The starting design is a nanobody modelled against a surface-anchored protein from Streptomyces, possibly a single domain of it. All three of its binding loops (CDRs) and part of its framework rest on an acidic patch made largely of target loops. Every structure and outcome here is computed, and none comes from a measurement.

Target sequence: MRAFTRTRALTVSGSLAAALAVTGLAATPAAAATTLSSGHIDVLDAEFDGSAFHLHVHDESVTPDVEYAPADVTLNVKSAAKTTRPSGTAYNFLGAAGSTVWVLPQDEAAATSKGVIWPGISTEHLTTGVFTNNRVTYTLTGAQYDAAGDGTYEDTTAEFSVYGVSGSGTVTKYYDGGDGFGSADARSFVVGGHNHYNWAFEAAGTYRITFQISGTRTSGGTIPPTTESYIFTVQN

Starting binder: QVQLVESGGALVQPGGSLRLSCAASGFTVIDYNMRWYRQAPGKEREWVAGMRRGTTSTSYEDSVKGRFTISRDDARNTVYLQMNSLKPEDTAVYYCNVFVGRPYWGQGTQVTVSS

Predicted structure:
Amino acid sequence: MRAFTRTRALTVSGSLAAALAVTGLAATPAAAATTLSSGHIDVLDAEFDGSAFHLHVHDESVTPDVEYAPADVTLNVKSAAKTTRPSGTAYNFLGAAGSTVWVLPQDEAAATSKGVIWPGISTEHLTTGVFTNNRVTYTLTGAQYDAAGDGTYEDTTAEFSVYGVSGSGTVTKYYDGGDGFGSADARSFVVGGHNHYNWAFEAAGTYRITFQISGTRTSGGTIPPTTESYIFTVQN
Amino acid sequence: QVQLVESGGALVQPGGSLRLSCAASGFTVIDYNMRWYRQAPGKEREWVAGMRRGTTSTSYEDSVKGRFTISRDDARNTVYLQMNSLKPEDTAVYYCNVFVGRPYWGQGTQVTVSS
């Protein structure tokens, strides 16, 4: 697929420390977070170096592909993603019938038509045979919302979900921050996979969404889980 | 107008029990995800328990699982947190939370577990 063309962003994440030029003329040019607003973006993209997992945001909307540390990007959910929750009781997890919701679509054509992010969950960069049952787990461990717009995330669980709709219309919830963070928000993925689902937000504003990657070696031994936070800006 | 009012916080001995209440107005508790958080002195507010809208499905933070139970009384539009086998580390201000287009919090209720 696109594994060979990946290029890590020449990131300025180390230069967050370069803002240390606390001298009087520190116009700090380097550390502005990149905003991604459209195209094929693997929001969750794991690598394993033999000892630890690493999580990246992988921008496949450009050639060559670019990888970012999650702390170096903001994922913008444009107002074009705003819609009415779909009809039917299978969608009650998105709020009351007729509620407003912002959806980054699972369908590439829909995302392209709206000019919004086509969000992905990828295990393509993990090696087959390393992990028990050839699977790893992405777990939603936090969903916070900046209610005041002041850069301080409230302790409120934000109404955030990830769900798929099959060709027959069956709705499957993969992540639902609505009732808290437990085993229901831990989902197993086959190594070498690449999946697109709907990512839904129930209010405009800024979200900090936290995911963890974990897995078990076939050879035994403990792998520390790796956790990263992702900033989404949902435009009214 | 959405409002949440917590009550039931008290000083209790280790091993004791308390039941917290969250009286809600301006929305119907069965239609929204209802959550309890707590904030201990010098710590960030942390999620404790949640009940999923429209269901009886519940979830809990690991350190309280088996000791705390969230429940909902639809007729009274009220959410509860039953806390059993209380420990000093459960000492915190407990907050009820709902997201109705934006987050709403109650004023909090103090729970102190001390011998």

In CDR1, Asn33 hydrogen-bonds to target Glu159, and Arg35 forms a salt bridge with it. In CDR2, Arg52 and Arg53 pair with target Asp176 and Glu202, respectively. In CDR3, Phe99 and Pro103 lie against target Tyr145, while framework residues Tyr37 and Trp105 meet the target's Asp155–Thr157 stretch. Each candidate adds binder mutations to the baseline, the best design so far, and is compared with it.

The first candidate changes asparagine 33 to tyrosine and arginine 52 to glutamate, and it scores far below the baseline. No reliable pose emerges, so only the old contacts offer an explanation. Tyrosine may disrupt the hydrogen bond to target Glu159, while glutamate would face target Asp176 and Asp179 with a like charge.

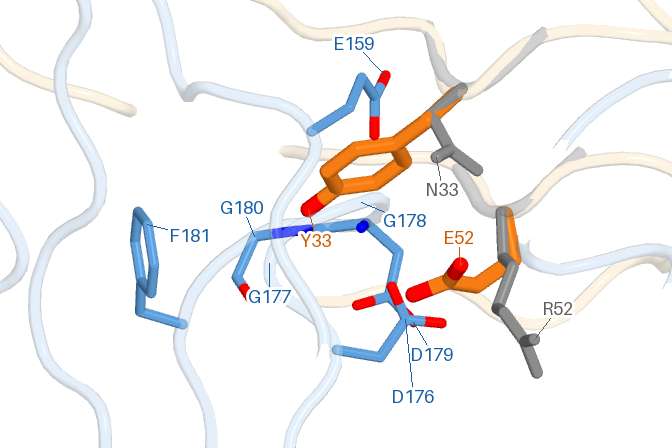
Tyr33 and Glu52 (orange) are overlaid on the baseline pose with the old side chains (gray), near target residues (blue) including Glu159, Asp176 and Asp179. Here and below, any dashes link polar atoms that lie close in one sampled model; the description keeps to bonds found in a majority of the models.

Mutating phenylalanine 99 to tyrosine and proline 103 to lysine is predicted to destabilize the complex greatly. Phe99 packs against target Tyr145, Ala158, Glu159 and Ala203, and Pro103 against target Tyr145, Ala147 and Thr156. A hydroxyl and a charge may suit this mostly nonpolar packing poorly, though the candidate's placement is uncertain.

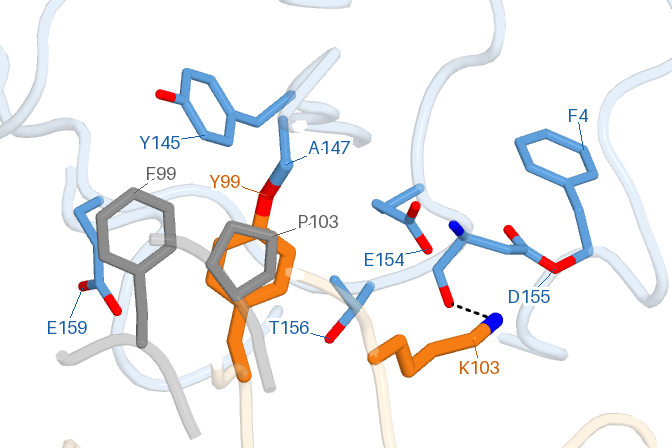
Tyr99 and Lys103 are shown with target Tyr145, Ala147, Thr156 and Glu159.

With arginine 52 to aspartate and phenylalanine 99 to tyrosine, the predicted effect is negative. The new contacts are unresolved. An acid again replaces the partner of target Asp176, and the ring beside target Ala203 again gains a hydroxyl, so either mutation could be responsible.

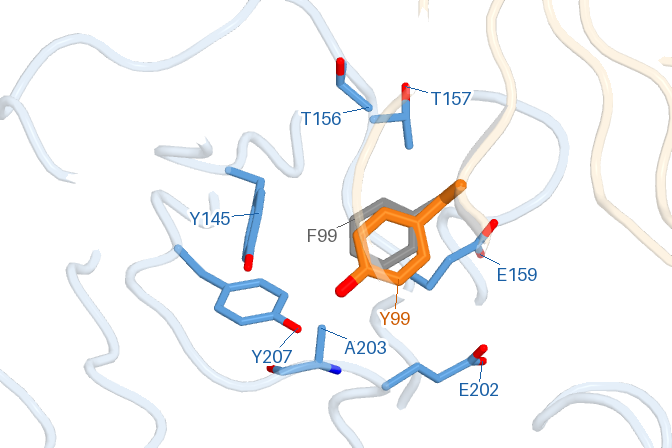
Tyr99 is overlaid on the baseline pose among target Tyr145, Glu159 and Ala203.

Changing arginine 53 to glycine and serine 59 to glycine gives a candidate that comes out behind in the prediction, without a dependable pose. Arg53 normally pairs with target Glu202, hydrogen-bonds to the target Phe93 backbone and lies along Phe93–Gly95. Ser59 bonds to the backbone of target Asp179. Removing both side chains probably costs these contacts and may loosen CDR2.

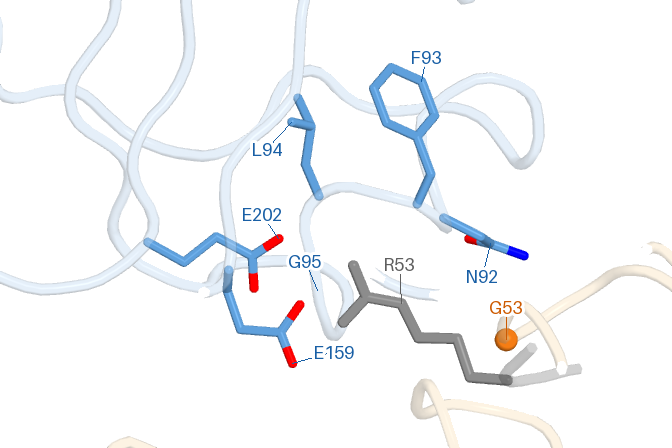
Gly53 appears with target Asn92–Gly95 and Glu202.

The next candidate combines glycine 50 to isoleucine, arginine 53 to tryptophan and asparagine 97 to tyrosine, and is predicted to bind more weakly. Gly50 and Asn97 only graze the target, so the clearest expected loss is the Arg53 salt bridge to target Glu202. Crowding is also possible, but the pose is too uncertain to tell.

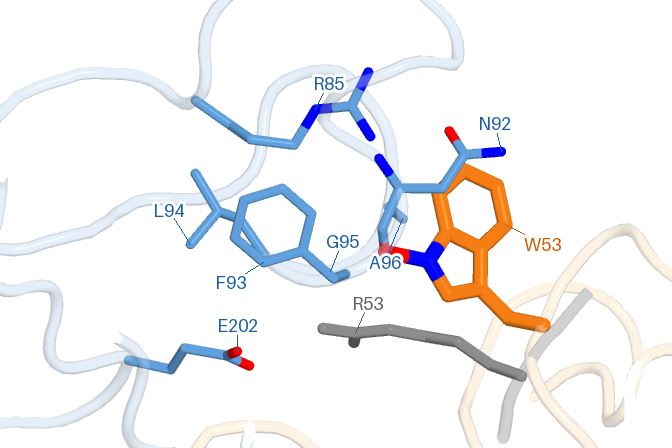
Trp53 is drawn with target Asn92–Ala96 and Glu202.

Together, arginine 52 to proline, arginine 53 to histidine and serine 59 to threonine score about level with the baseline, which is retained. Pro52 only brushes target Asp179, and binder Arg35 loses contact with target Gly178. However, His53 hydrogen-bonds to the backbone of target Asn92 and Gly95, and Thr59 keeps the bond to the target Asp179 backbone. The CDR2 salt bridges thus seem replaceable when such backbone contacts remain.

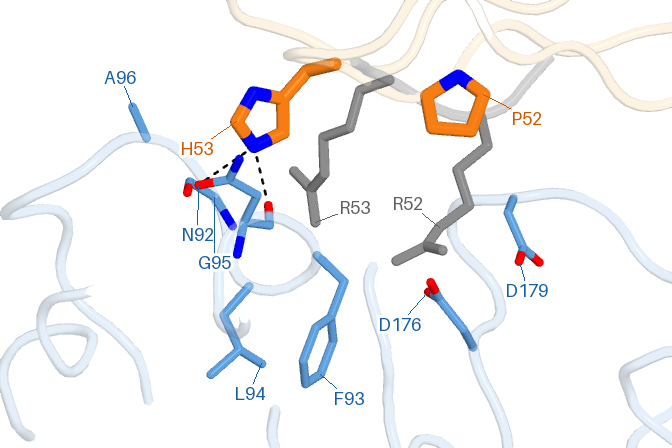
His53 and Pro52 are shown with target Asn92, Gly95, Asp176 and Asp179.

A candidate carrying asparagine 97 to tyrosine and glycine 101 to aspartate comes out ahead in the prediction and becomes the baseline. Where Asn97 hardly reaches target Thr156 and Thr157, Tyr97 packs against both and hydrogen-bonds to the Thr157 backbone, while binder Pro103 loses its contact with Thr156. Asp101 only skims target Tyr145 and Ala203. The contacts suggest a benefit from tyrosine's longer reach, but neither mutation is tested alone.

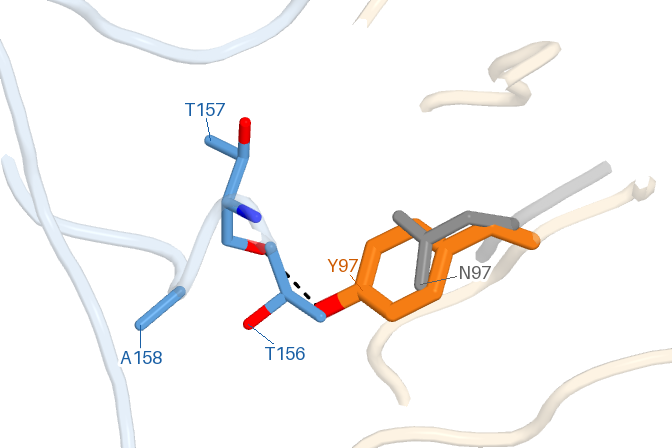
Tyr97 appears beside target Thr156, Thr157 and Ala158.

The predicted effect of asparagine 33 to glutamine with tyrosine 97 back to asparagine is strongly negative. The binder cannot be placed reliably. The reversion presumably gives up the packing on target Thr156 and Thr157, and glutamine's extra carbon may misalign the amide that bonds to target Glu159.

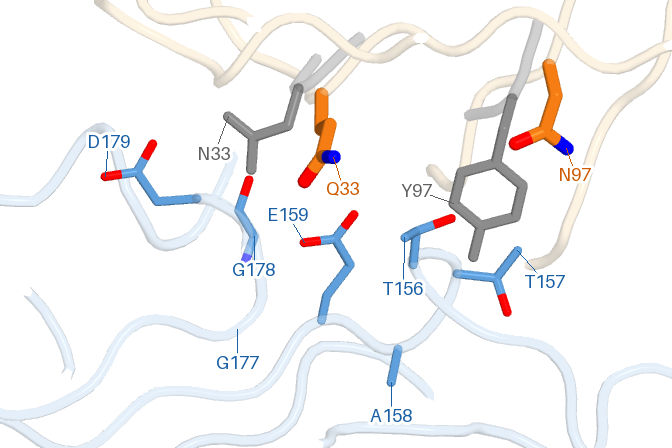
Gln33 and Asn97 are drawn with target Thr156, Thr157, Glu159 and Gly178.

With arginine 53 to glutamine, serine 57 to glycine and phenylalanine 99 to serine, the nanobody is predicted to bind much more weakly, and its pose is unresolved. Ser57 has no consistent contact to lose. More plausible costs are the Arg53 salt bridges, here to target Glu159 and Glu202, and the aromatic packing on target Tyr145 and Ala203.

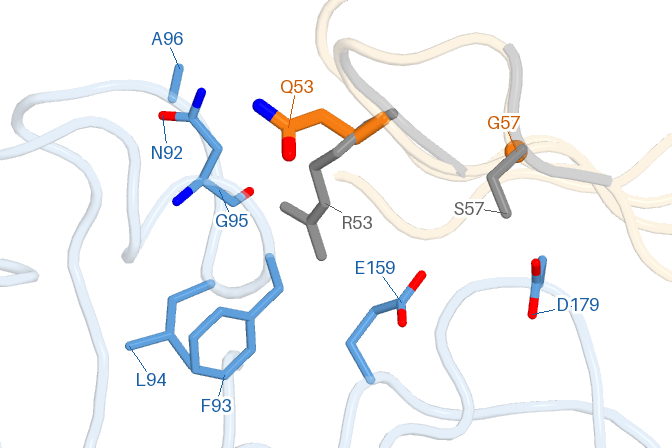
Gln53 and Gly57 are overlaid on the baseline pose with target Asn92–Ala96, Glu159 and Asp179.

Mutating arginine 52 to threonine and serine 59 to isoleucine is predicted to stabilize the complex, and both mutations are carried forward. Thr52 makes only glancing contact, giving up salt bridges to target Asp176 and Asp179 but also removing a positive charge near target Lys173. Ile59 exchanges a backbone hydrogen bond for packing on target Asp179, and binder Trp47 loses contact with target Gly180. Reduced repulsion and the new packing may together outweigh these losses.

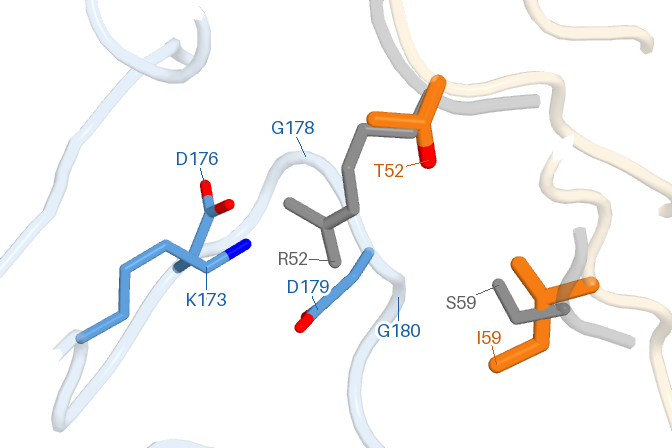
Thr52 and Ile59 are shown with target Lys173, Asp176 and Asp179.

The combination of arginine 53 to alanine, tyrosine 97 to asparagine and proline 103 to tyrosine scores far below this baseline and yields no trustworthy pose. The shorter side chains would forfeit contacts with target Asn92–Gly95, Glu202, Thr156 and Thr157. Tyrosine may also be too large where Pro103 meets target Tyr145 and Ala147.

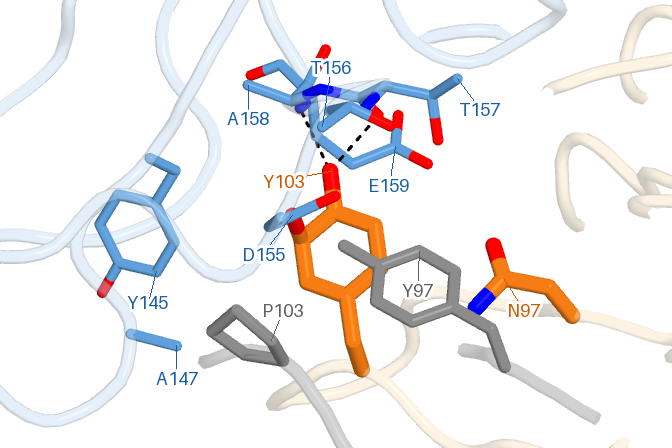
Tyr103 and Asn97 appear with target Tyr145, Ala147, Thr156 and Thr157.

Changing threonine 56 to serine, phenylalanine 99 to histidine and valine 100 to alanine leaves the candidate far behind in the prediction. Its contacts cannot be assigned. In the baseline, Thr56 and Val100 have little or no contact, whereas Phe99 now also reaches target Tyr207, making its replacement the likeliest cause.

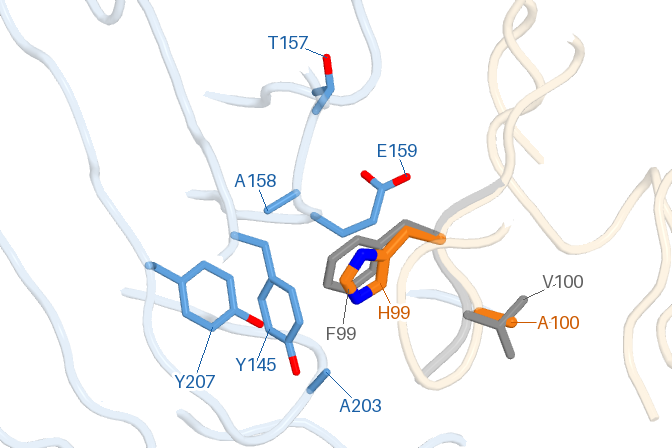
His99 and Ala100 are overlaid on the baseline pose near target Tyr145, Ala203 and Tyr207.

Pairing threonine 55 to serine with phenylalanine 99 to histidine has a strongly negative predicted effect, again without a settled pose. The mutation at 55 is conservative and removes no lasting contact, which points to position 99. The smaller, more polar histidine probably substitutes poorly for a phenyl ring among target Tyr145, Ala158, Ala203 and Tyr207.

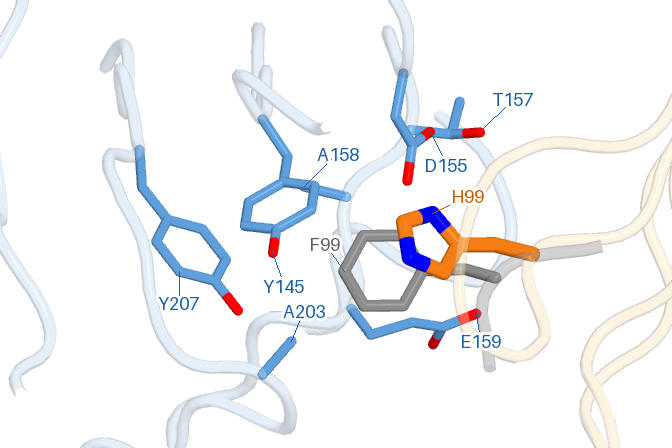
His99 is drawn with target Tyr145, Ala158, Ala203 and Tyr207.

Mutating arginine 35 to lysine, arginine 53 to isoleucine and isoleucine 59 to histidine is predicted to destabilize the complex severely. The resulting geometry is uncertain. Lysine keeps the charge but may not span target Glu159 and the Gly177 backbone as arginine does. The Ile53 side chain can form neither salt bridges nor hydrogen bonds, and His59 may alter the packing on target Asp179.

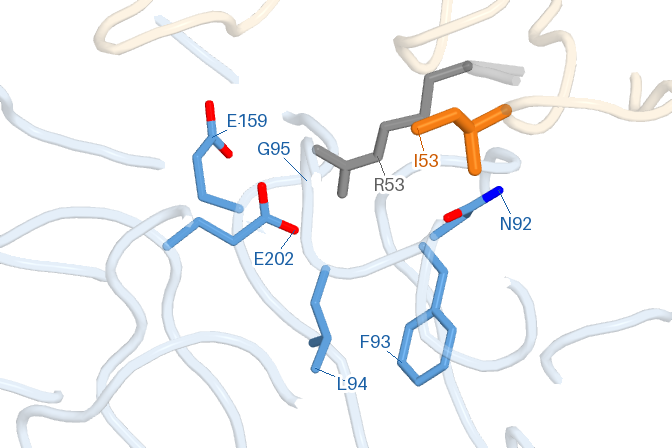
Ile53 is shown with target Asn92–Gly95 and Glu202.

A candidate with serine 57 to aspartate, isoleucine 59 to tryptophan and valine 100 to alanine scores above the baseline and replaces it. The contacts do not explain the gain: position 57 still has no stable partner, 59 still rests on target Asp179, and 100 still grazes target Glu202 and Ala203. Tryptophan's broader surface is one possible contributor.

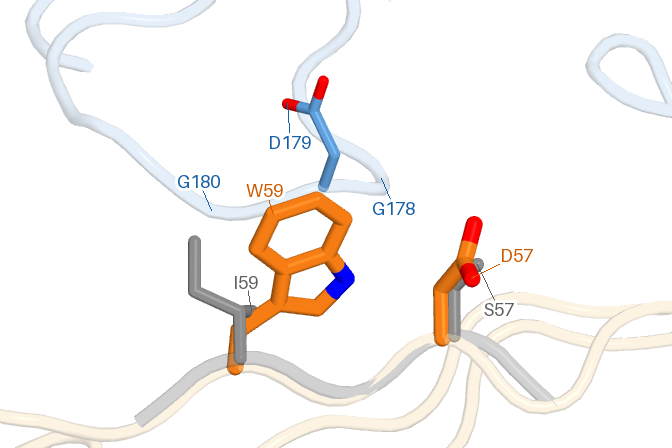
Trp59 and Asp57 appear with target Gly178, Asp179 and Gly180.

This candidate is the best overall and scores far above the starting design, with moderate confidence in its predicted interface. It differs from the start by Thr52, Asp57, Trp59, Tyr97, Ala100 and Asp101.

Final binder: QVQLVESGGALVQPGGSLRLSCAASGFTVIDYNMRWYRQAPGKEREWVAGMTRGTTDTWYEDSVKGRFTISRDDARNTVYLQMNSLKPEDTAVYYCYVFADRPYWGQGTQVTVSS

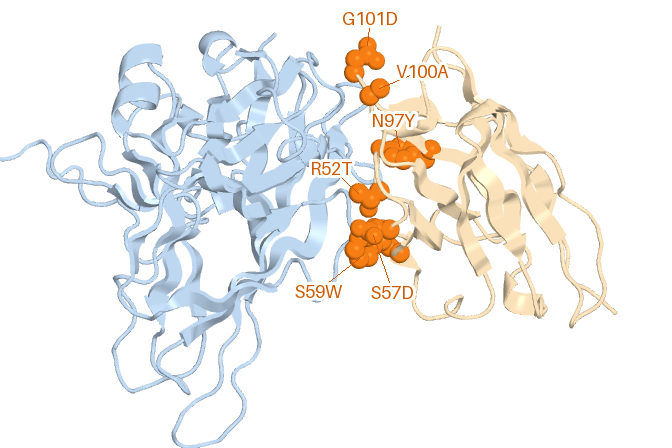
The final complex shows the target in pale blue and the binder in pale orange, with the mutated side chains as orange spheres.

Against this target, the predictions favor a binder that combines polar anchors with aromatic packing. Asn33 and Arg35 supply an amide and a positive charge for target Glu159. Position 53 suits a side chain that hydrogen-bonds to the target's Asn92–Gly95 backbone: arginine also pairs with target Glu202, while histidine is tolerated in one combination. Tyr37, Tyr97 and Trp105 cover the target's Thr156–Thr157 stretch, with both tyrosines bonding to its backbone. Phe99 and Pro103 provide nonpolar rings beside target Tyr145. Near target Asp179, the favored pairing is a small neutral residue at 52 and a large hydrophobic one at 59.

The predictions disfavor candidates with an acid at 52, a more polar residue at 99, a return to asparagine at 97, or glycine, glutamine or a hydrophobic residue at 53, as well as those with the replacements tried at 33, 35 and 103. Because every candidate carries several mutations, these preferences for individual positions remain inferences.